Student: A glutamate, with its negative charge, sits in a helix of our target, the chemotaxis protein CheW from a Clostridiales bacterium. What does the surface around it ask of a nanobody?

The target sequence is: MDNVNQFIVFKVGREEYAIPILKVNEIIRLKGIEITKVPNTQKYITGIINLRGEVIPVLDMRLRFHMPQKPLDDDHRIIIVTVKDKTIGFLVDSVSEVAHIAEEDISDPPEEIYDINTKYIVGVAKHKDRIFIIIDIDLIVEDRPEPELL

The starting nanobody is: QVQLQESGGGLVQAGGSLKLSCTASGLTSRIYSLGWFRQIARKKREFVASIRTIDGKTNYLDSVKGRFIISRDDAKNTLYLQMNSLKPEDTAVYYCAAKRGLLLNGPNSKVDYWGQGTQVTVSS

In silico complex, binder last:
């Protein structure tokens, strides 16, 4: 039970984001790994990698968040997550820490950001003078579905 | 529209048990937290229990911890509250609640959807 409120904290651009540690299969470094570019790929996919014989698409989180790409460096990480039956790698600028965040430090996103472009945001955490944007990583890979009438 | 409907309330003797159910329909957005509130007085609802859908974490009001068990059945869109060792002070209208955010009961959080409530009466 100790890891129930634990989050992997990572950076994309100037902001820090968090996902539950239980959603993460592993985190890999780019050293010794080549991202093979594939033409005409799905939105935000920057390429593929071979991880122990498995071909895994890599989604660039900067592109997903509409930020300019950054030249790859030693701080970049690929966060491996399984969404449904697909394994996806998420390229992030860095992985900061595993944070244990008390529930009183988690709040709702501002109501202004409950829109179709940010529905993957599920909370905001304060931790040691830092703010983390808590996201549903499963929704990051999905195209926006048409809204159903309420 | 999202609709939450509670069932399973009733009259029970102290020390007894009840199991509340809440079914959801009309879901058009992903729900990240579900739970139960109760109103012992008409003016104040208090948090009872919650479960987060993203990781299954549960939280309980201190006075019900160890006696109440929250659970859910995703296939049926059904939330449960097993209430054991009931006391007269547990008498209340119990409300199902759902939220599109991570925490159902936090200092900066607000419930998105409420059920209509089901009465639980515990006699001495």
């Amino acid at each position: 039970m100790d890891n129930v409120n634990q989050f992997i904290v990572f950076k994309v651009g100037r902001e820090e984001y968090a996902i539950p540690i239980l959603k993460v299969n592993e985190i890999i470094r780019l050293k010794g790994i080549e991202i093979t570019k594939v033409p005409n790929t799905q939105k935000y996919i920057t390429g593929i990698i071979n991880l122990r014989g498995e071909v895994i698409p890599v989604l660039d989180m900067r592109l997903r968040f509409h930020m300019p790409q950054k030249p790859l460096d030693d701080d970049h990480r690929i966060i491996i997550v399984t969404v449904k039956d697909k394994t996806i790698g998420f390229l992030v600028d860095s992985v900061s820490e595993v944070a244990h965040i008390a529930e009183e430090d988690i709040s709702d996103p501002p109501e202004e950001i409950y829109d179709i472009n940010t529905k993957y945001i599920v909370g905001v955490a304060k931790h040691k003078d830092r703010i983390f944007i808590i996201i549903d990583i499963d929704l990051i890979v999905e195209d926006r579905p048409e809204p159903e009438l309420l | 529209q999202v609709q939450l409907q509670e069932s399973g309330g009733g009259l029970v003797q102290a020390g007894g048990s009840l199991k509340l159910s809440c079914t959801a329909s009309g879901l058009t957005s992903r729900i990240y937290s579900l739970g139960w509130f109760r109103q012992i007085a008409r003016k104040k609802r208090e948090f009872v229990a919650s479960i987060r859908t993203i990781d299954g974490k549960t939280n309980y009001l201190d006075s019900v911890k160890g006696r109440f068990i929250i659970s859910r059945d995703d296939a049926k869109n059904t939330l449960y509250l097993q209430m054991n060792s009931l006391k007269p002070e547990d008498t209340a209208v119990y409300y199902c609640a759902a939220k599109r955010g991570l925490l159902l009961n936090g200092p900066n959080s607000k419930v998105d959807y409420w059920g209509q409530g089901t009465q639980v009466t515990v006699s001495s």

Tutor: We can compare each mutant with the incumbent, the best design so far. All structures and effects here are computed, and no experiment confirms them. Residues are numbered sequentially along each chain, not by an antibody scheme.

Student: How does L27F, in the binder's CDR1, compare with the starting design?

Tutor: It probably matches it. Neither the leucine nor the larger, aromatic phenylalanine version settles into a reliable position on the target, so there are no contacts to interpret.

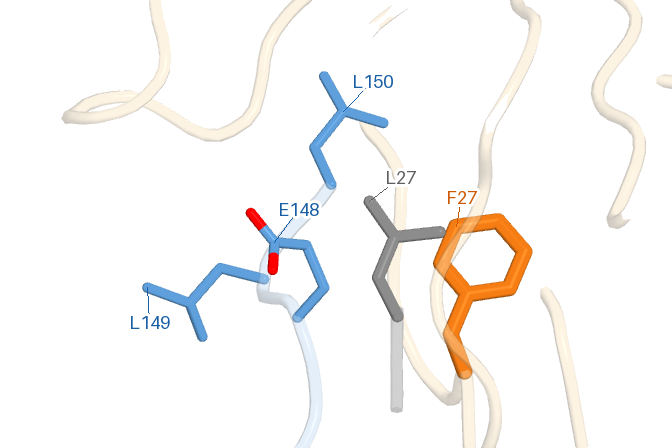
L27F near target E148, L149 and L150, with the old side chain gray, the new one orange and target residues blue. Throughout, dashed lines are the polar contacts of just the one model drawn; only those that persist from model to model count as bonds in the text.

Student: Is binding worse or better with S109H in CDR3?

Tutor: Neither, by prediction. With a histidine ring replacing the small serine, the binder's placement remains uncertain.

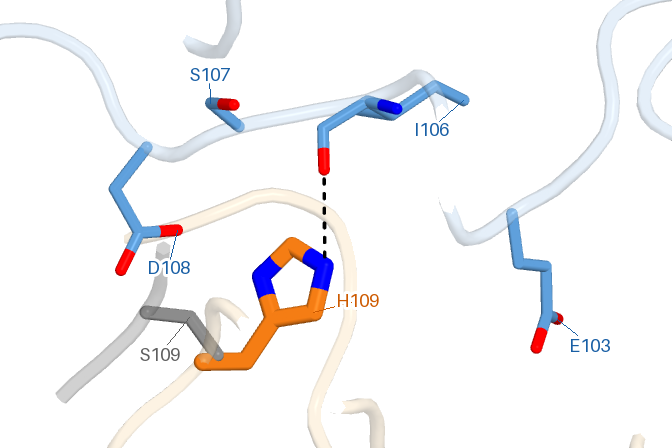
S109H with target E103, I106, S107 and D108.

Student: What happens to binding with I54Y in CDR2?

Tutor: It is expected to stay put. There is still no dependable complex, so the tie says little about which side chain suits this position.

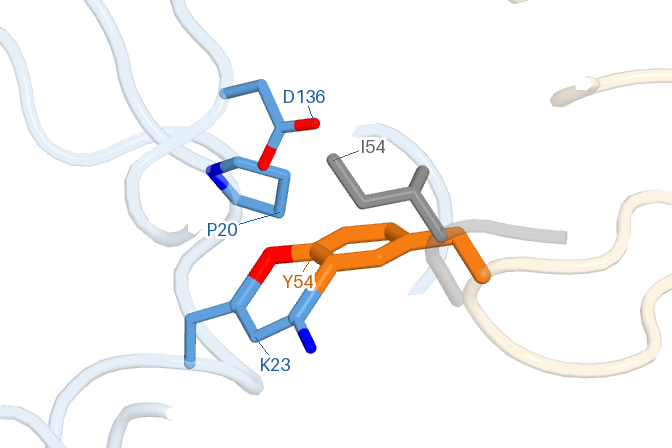
I54Y with target P20, K23 and D136.

Student: How does L103V, in CDR3, measure up?

Tutor: It probably outperforms the start, and becomes the incumbent. The binder now takes a definite position, with its V103 against target E103 and I106. Valine is still hydrophobic but shorter than leucine, which may let the loop fit beside the isoleucine and the glutamate's carbon stem.

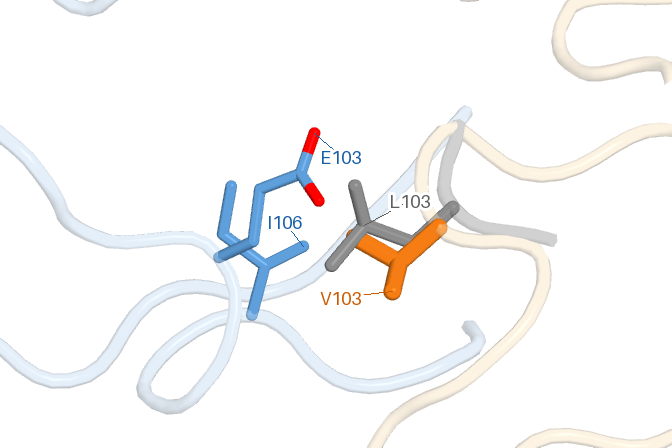
L103V with target E103 and I106.

Student: Is R30G, in CDR1, better or worse?

Tutor: Worse, in the prediction. Binder R30 forms salt bridges with target D136 and D138 and rests against L139. Glycine can do none of this, and the placement becomes uncertain again. A long, positive side chain seems to help hold the binder at this acidic patch, though glycine may also loosen the loop.

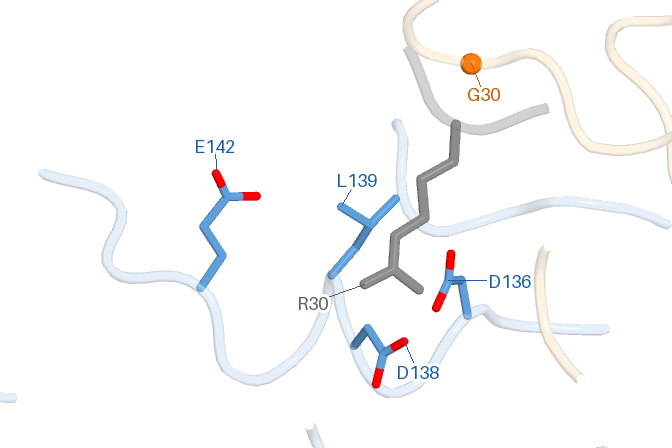
R30G with target D136, D138, L139 and E142.

Student: What does N108T, in CDR3, do to binding?

Tutor: The computed binding holds level. Binder N108 only grazes target S107 and D108, and threonine makes no lasting contact. A backbone hydrogen bond between binder L102 and target V122 also disappears, at no evident cost. The incumbent stays.

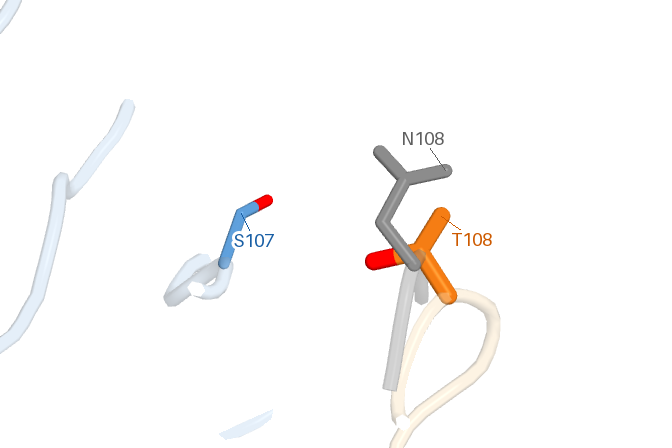
N108T with target S107.

Student: How does Y32V, in CDR1, compare?

Tutor: It probably ties with the incumbent, so tyrosine is kept. Binder Y32 lies against target V122 and D136 and hydrogen-bonds to that aspartate. Valine retains only the V122 contact, while the backbone of binder I54 gains a hydrogen bond to target K23. That may compensate, or the tyrosine's bond may matter little.

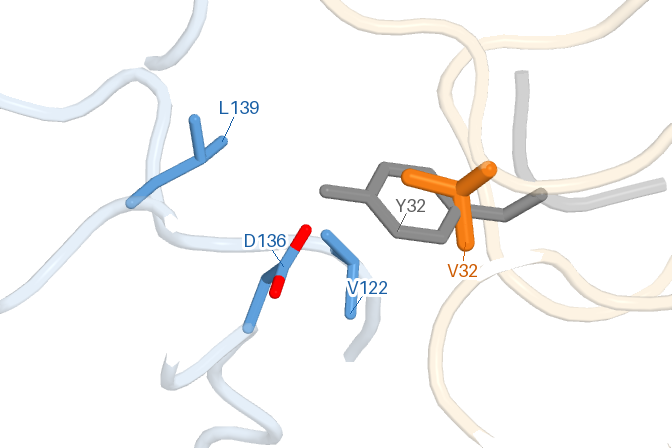
Y32V with target V122, D136 and L139.

Student: Is binding worse or better with K57Y in CDR2?

Tutor: It is predicted to be far better, and this mutant takes over. Lysine touches target V4 and N5; tyrosine keeps both and reaches E103 too. A broad, rigid ring plausibly covers this surface better than a flexible chain. The gain comes even though binder R100 leaves target Y114 and the backbone bond from binder L102 to target V122 is lost.

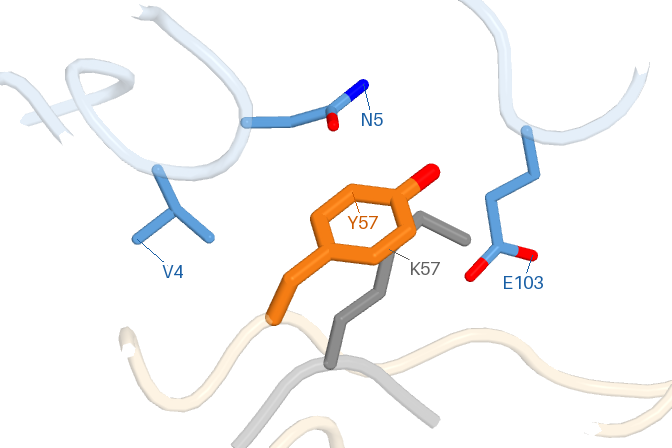
K57Y with target V4, N5 and E103.

Student: What happens in the I54N mutant?

Tutor: Predicted binding falls sharply. Binder I54 sits against target P20, whereas asparagine merely brushes P20 and K23, and the binder shifts. New contacts from binder Y57 and T58 to target N3 do not make up for it. Proline's nonpolar ring appears to want a hydrophobic partner here.

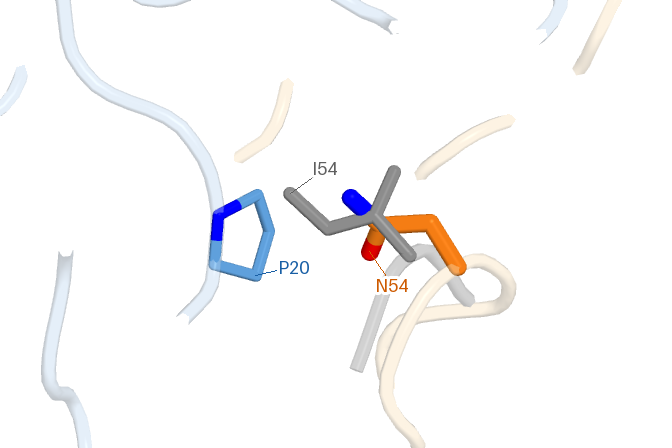
I54N with target P20.

Student: How does R52L, in CDR2, fare against the incumbent?

Tutor: It probably does far worse. Binder R52 hydrogen-bonds to target N5, which a leucine side chain cannot do, and the mutant has no reliable placement. The arginine's reach and polar tip seem important for anchoring the loop.

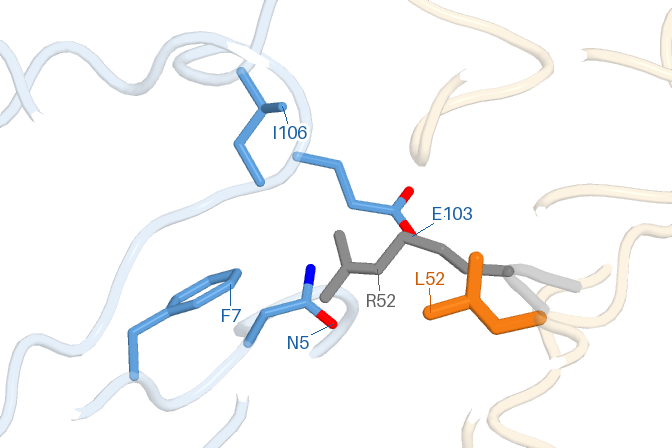
R52L with target N5, F7, E103 and I106.

Student: Is Y57N an improvement or a setback?

Tutor: A predicted setback. Asparagine still touches target V4 and trades the ring's packing on N5 and E103 for hydrogen bonds to them. Binder A24, I31 and L34 also pick up contact with target L149. Since tyrosine beats both lysine and asparagine, broad packing seems to count for more here than charge or added hydrogen bonds.

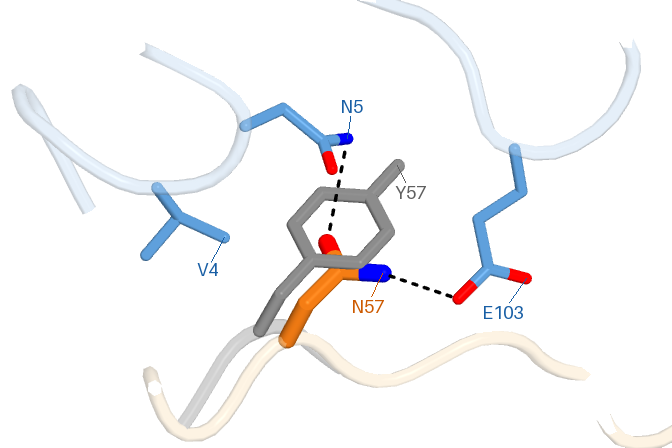
Y57N with target V4, N5 and E103.

Student: What happens to binding with L34M in CDR1?

Tutor: It is expected to rise, making this the incumbent. Neither leucine nor methionine has a lasting contact with the target, so the effect is presumably indirect, perhaps through how the loops are supported. Binder R52 now meets target F7, and binder Y57 meets target N3. Binder R30 also comes close to target K84, a potentially repulsive pairing of positive charges.

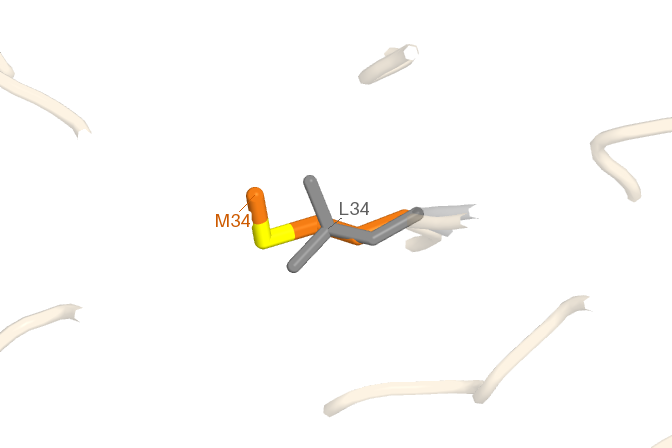
L34M, with no target residue close enough to be drawn.

Student: How does D55L, in CDR2, compare?

Tutor: It probably falls far short of the incumbent. Binder D55 touches target P20, and leucine touches both P20 and L22. But the binder shifts: its R52 loses target F7, and its R30 leaves L139 as well as K84. The aspartate may help shape the CDR2 turn, so a locally attractive hydrophobic contact could come at the expense of the overall fit.

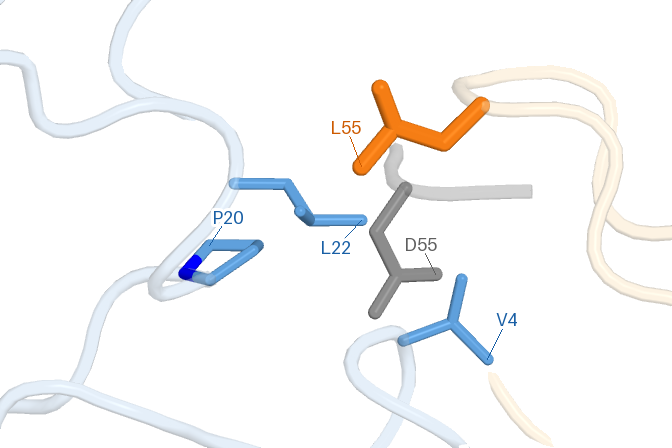
D55L with target V4, P20 and L22.

Student: Is binding worse or better with N59Q in CDR2?

Tutor: Neither; the prediction is about unchanged. Binder N59 hydrogen-bonds to target E103, while the longer glutamine simply rests against it. That particular bond looks dispensable, but asparagine stays.

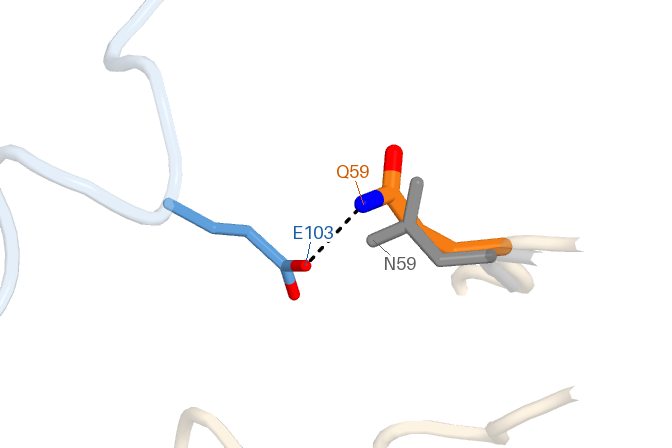
N59Q with target E103.

Student: What does K99R, in CDR3, do?

Tutor: Binding is predicted to go up, and the edit is carried forward. Both residues form a salt bridge with target D108. Arginine's flat, charged group may engage the carboxylate better, and binder R30 is no longer close to target K84. The contacts do not settle which matters more.

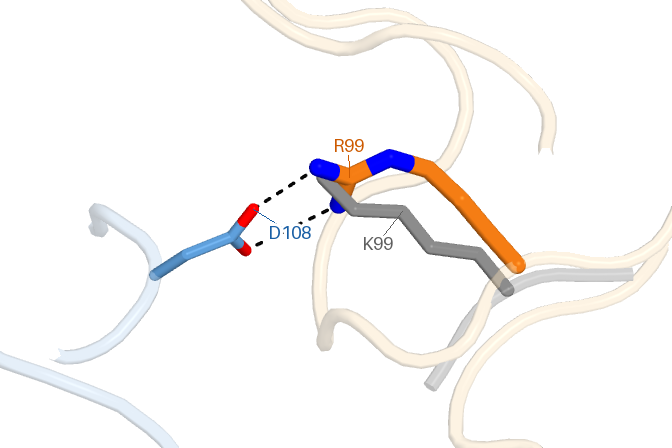
K99R with target D108.

Student: How does T58S, in CDR2, measure up?

Tutor: It probably matches the incumbent, which remains in place. Binder T58 hydrogen-bonds to target N3 through both backbone and side chain. Serine keeps just the backbone bond, suggesting that the side-chain bond adds little.

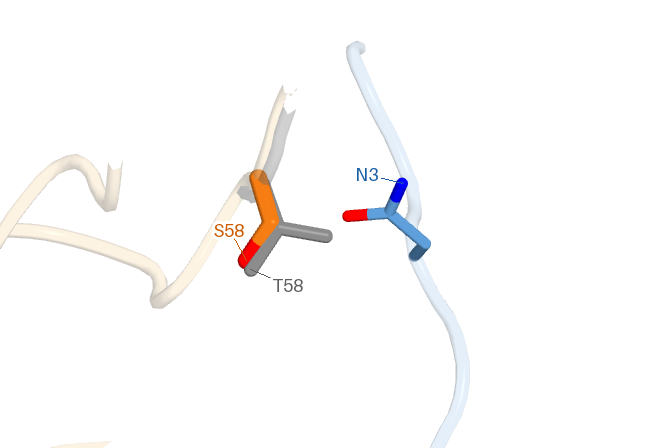
T58S with target N3.

Student: Which design comes out best overall?

Tutor: The one combining L103V, K57Y, L34M and K99R. It is predicted to bind far better than the start, with a confidently modelled interface.

Its sequence is: QVQLQESGGGLVQAGGSLKLSCTASGLTSRIYSMGWFRQIARKKREFVASIRTIDGYTNYLDSVKGRFIISRDDAKNTLYLQMNSLKPEDTAVYYCAARRGLVLNGPNSKVDYWGQGTQVTVSS

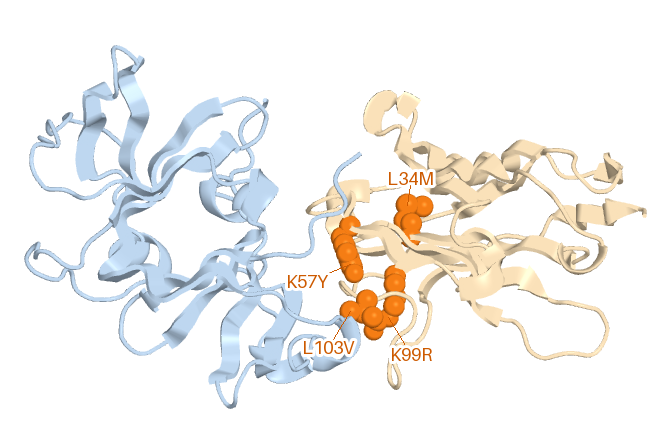
The whole final complex, with the target pale blue, the binder pale orange and side chains that differ from the start as orange spheres.

Student: So what does this target want from a binder?

Tutor: The predictions favor a CDR2 that mixes packing with polar anchoring. That means an aromatic ring at binder position 57, spanning target N3, V4, N5 and E103, and arginine at 52, which in the final model bonds to N5, lies against F7 and forms a salt bridge with E103. Beside target P20, they favor hydrophobic isoleucine at 54 but aspartate at 55.

In CDR3, they favor compact valine at 103 against target I106 and arginine at 99 opposite target D108. Binder L102 covers target I106, V122 and I134, though no edit tests it. In CDR1, methionine at 34 seems to help indirectly, and arginine is preferred to glycine at 30, although its early salt bridges are not among the final model's confident contacts. Binder positions 32, 58, 59 and 108 tolerate the replacements tried.

The predictions argue against stripping away the arginines at 30 and 52, putting a small polar residue at 54 or 57, or placing leucine at 55 for the sake of extra hydrophobic contact.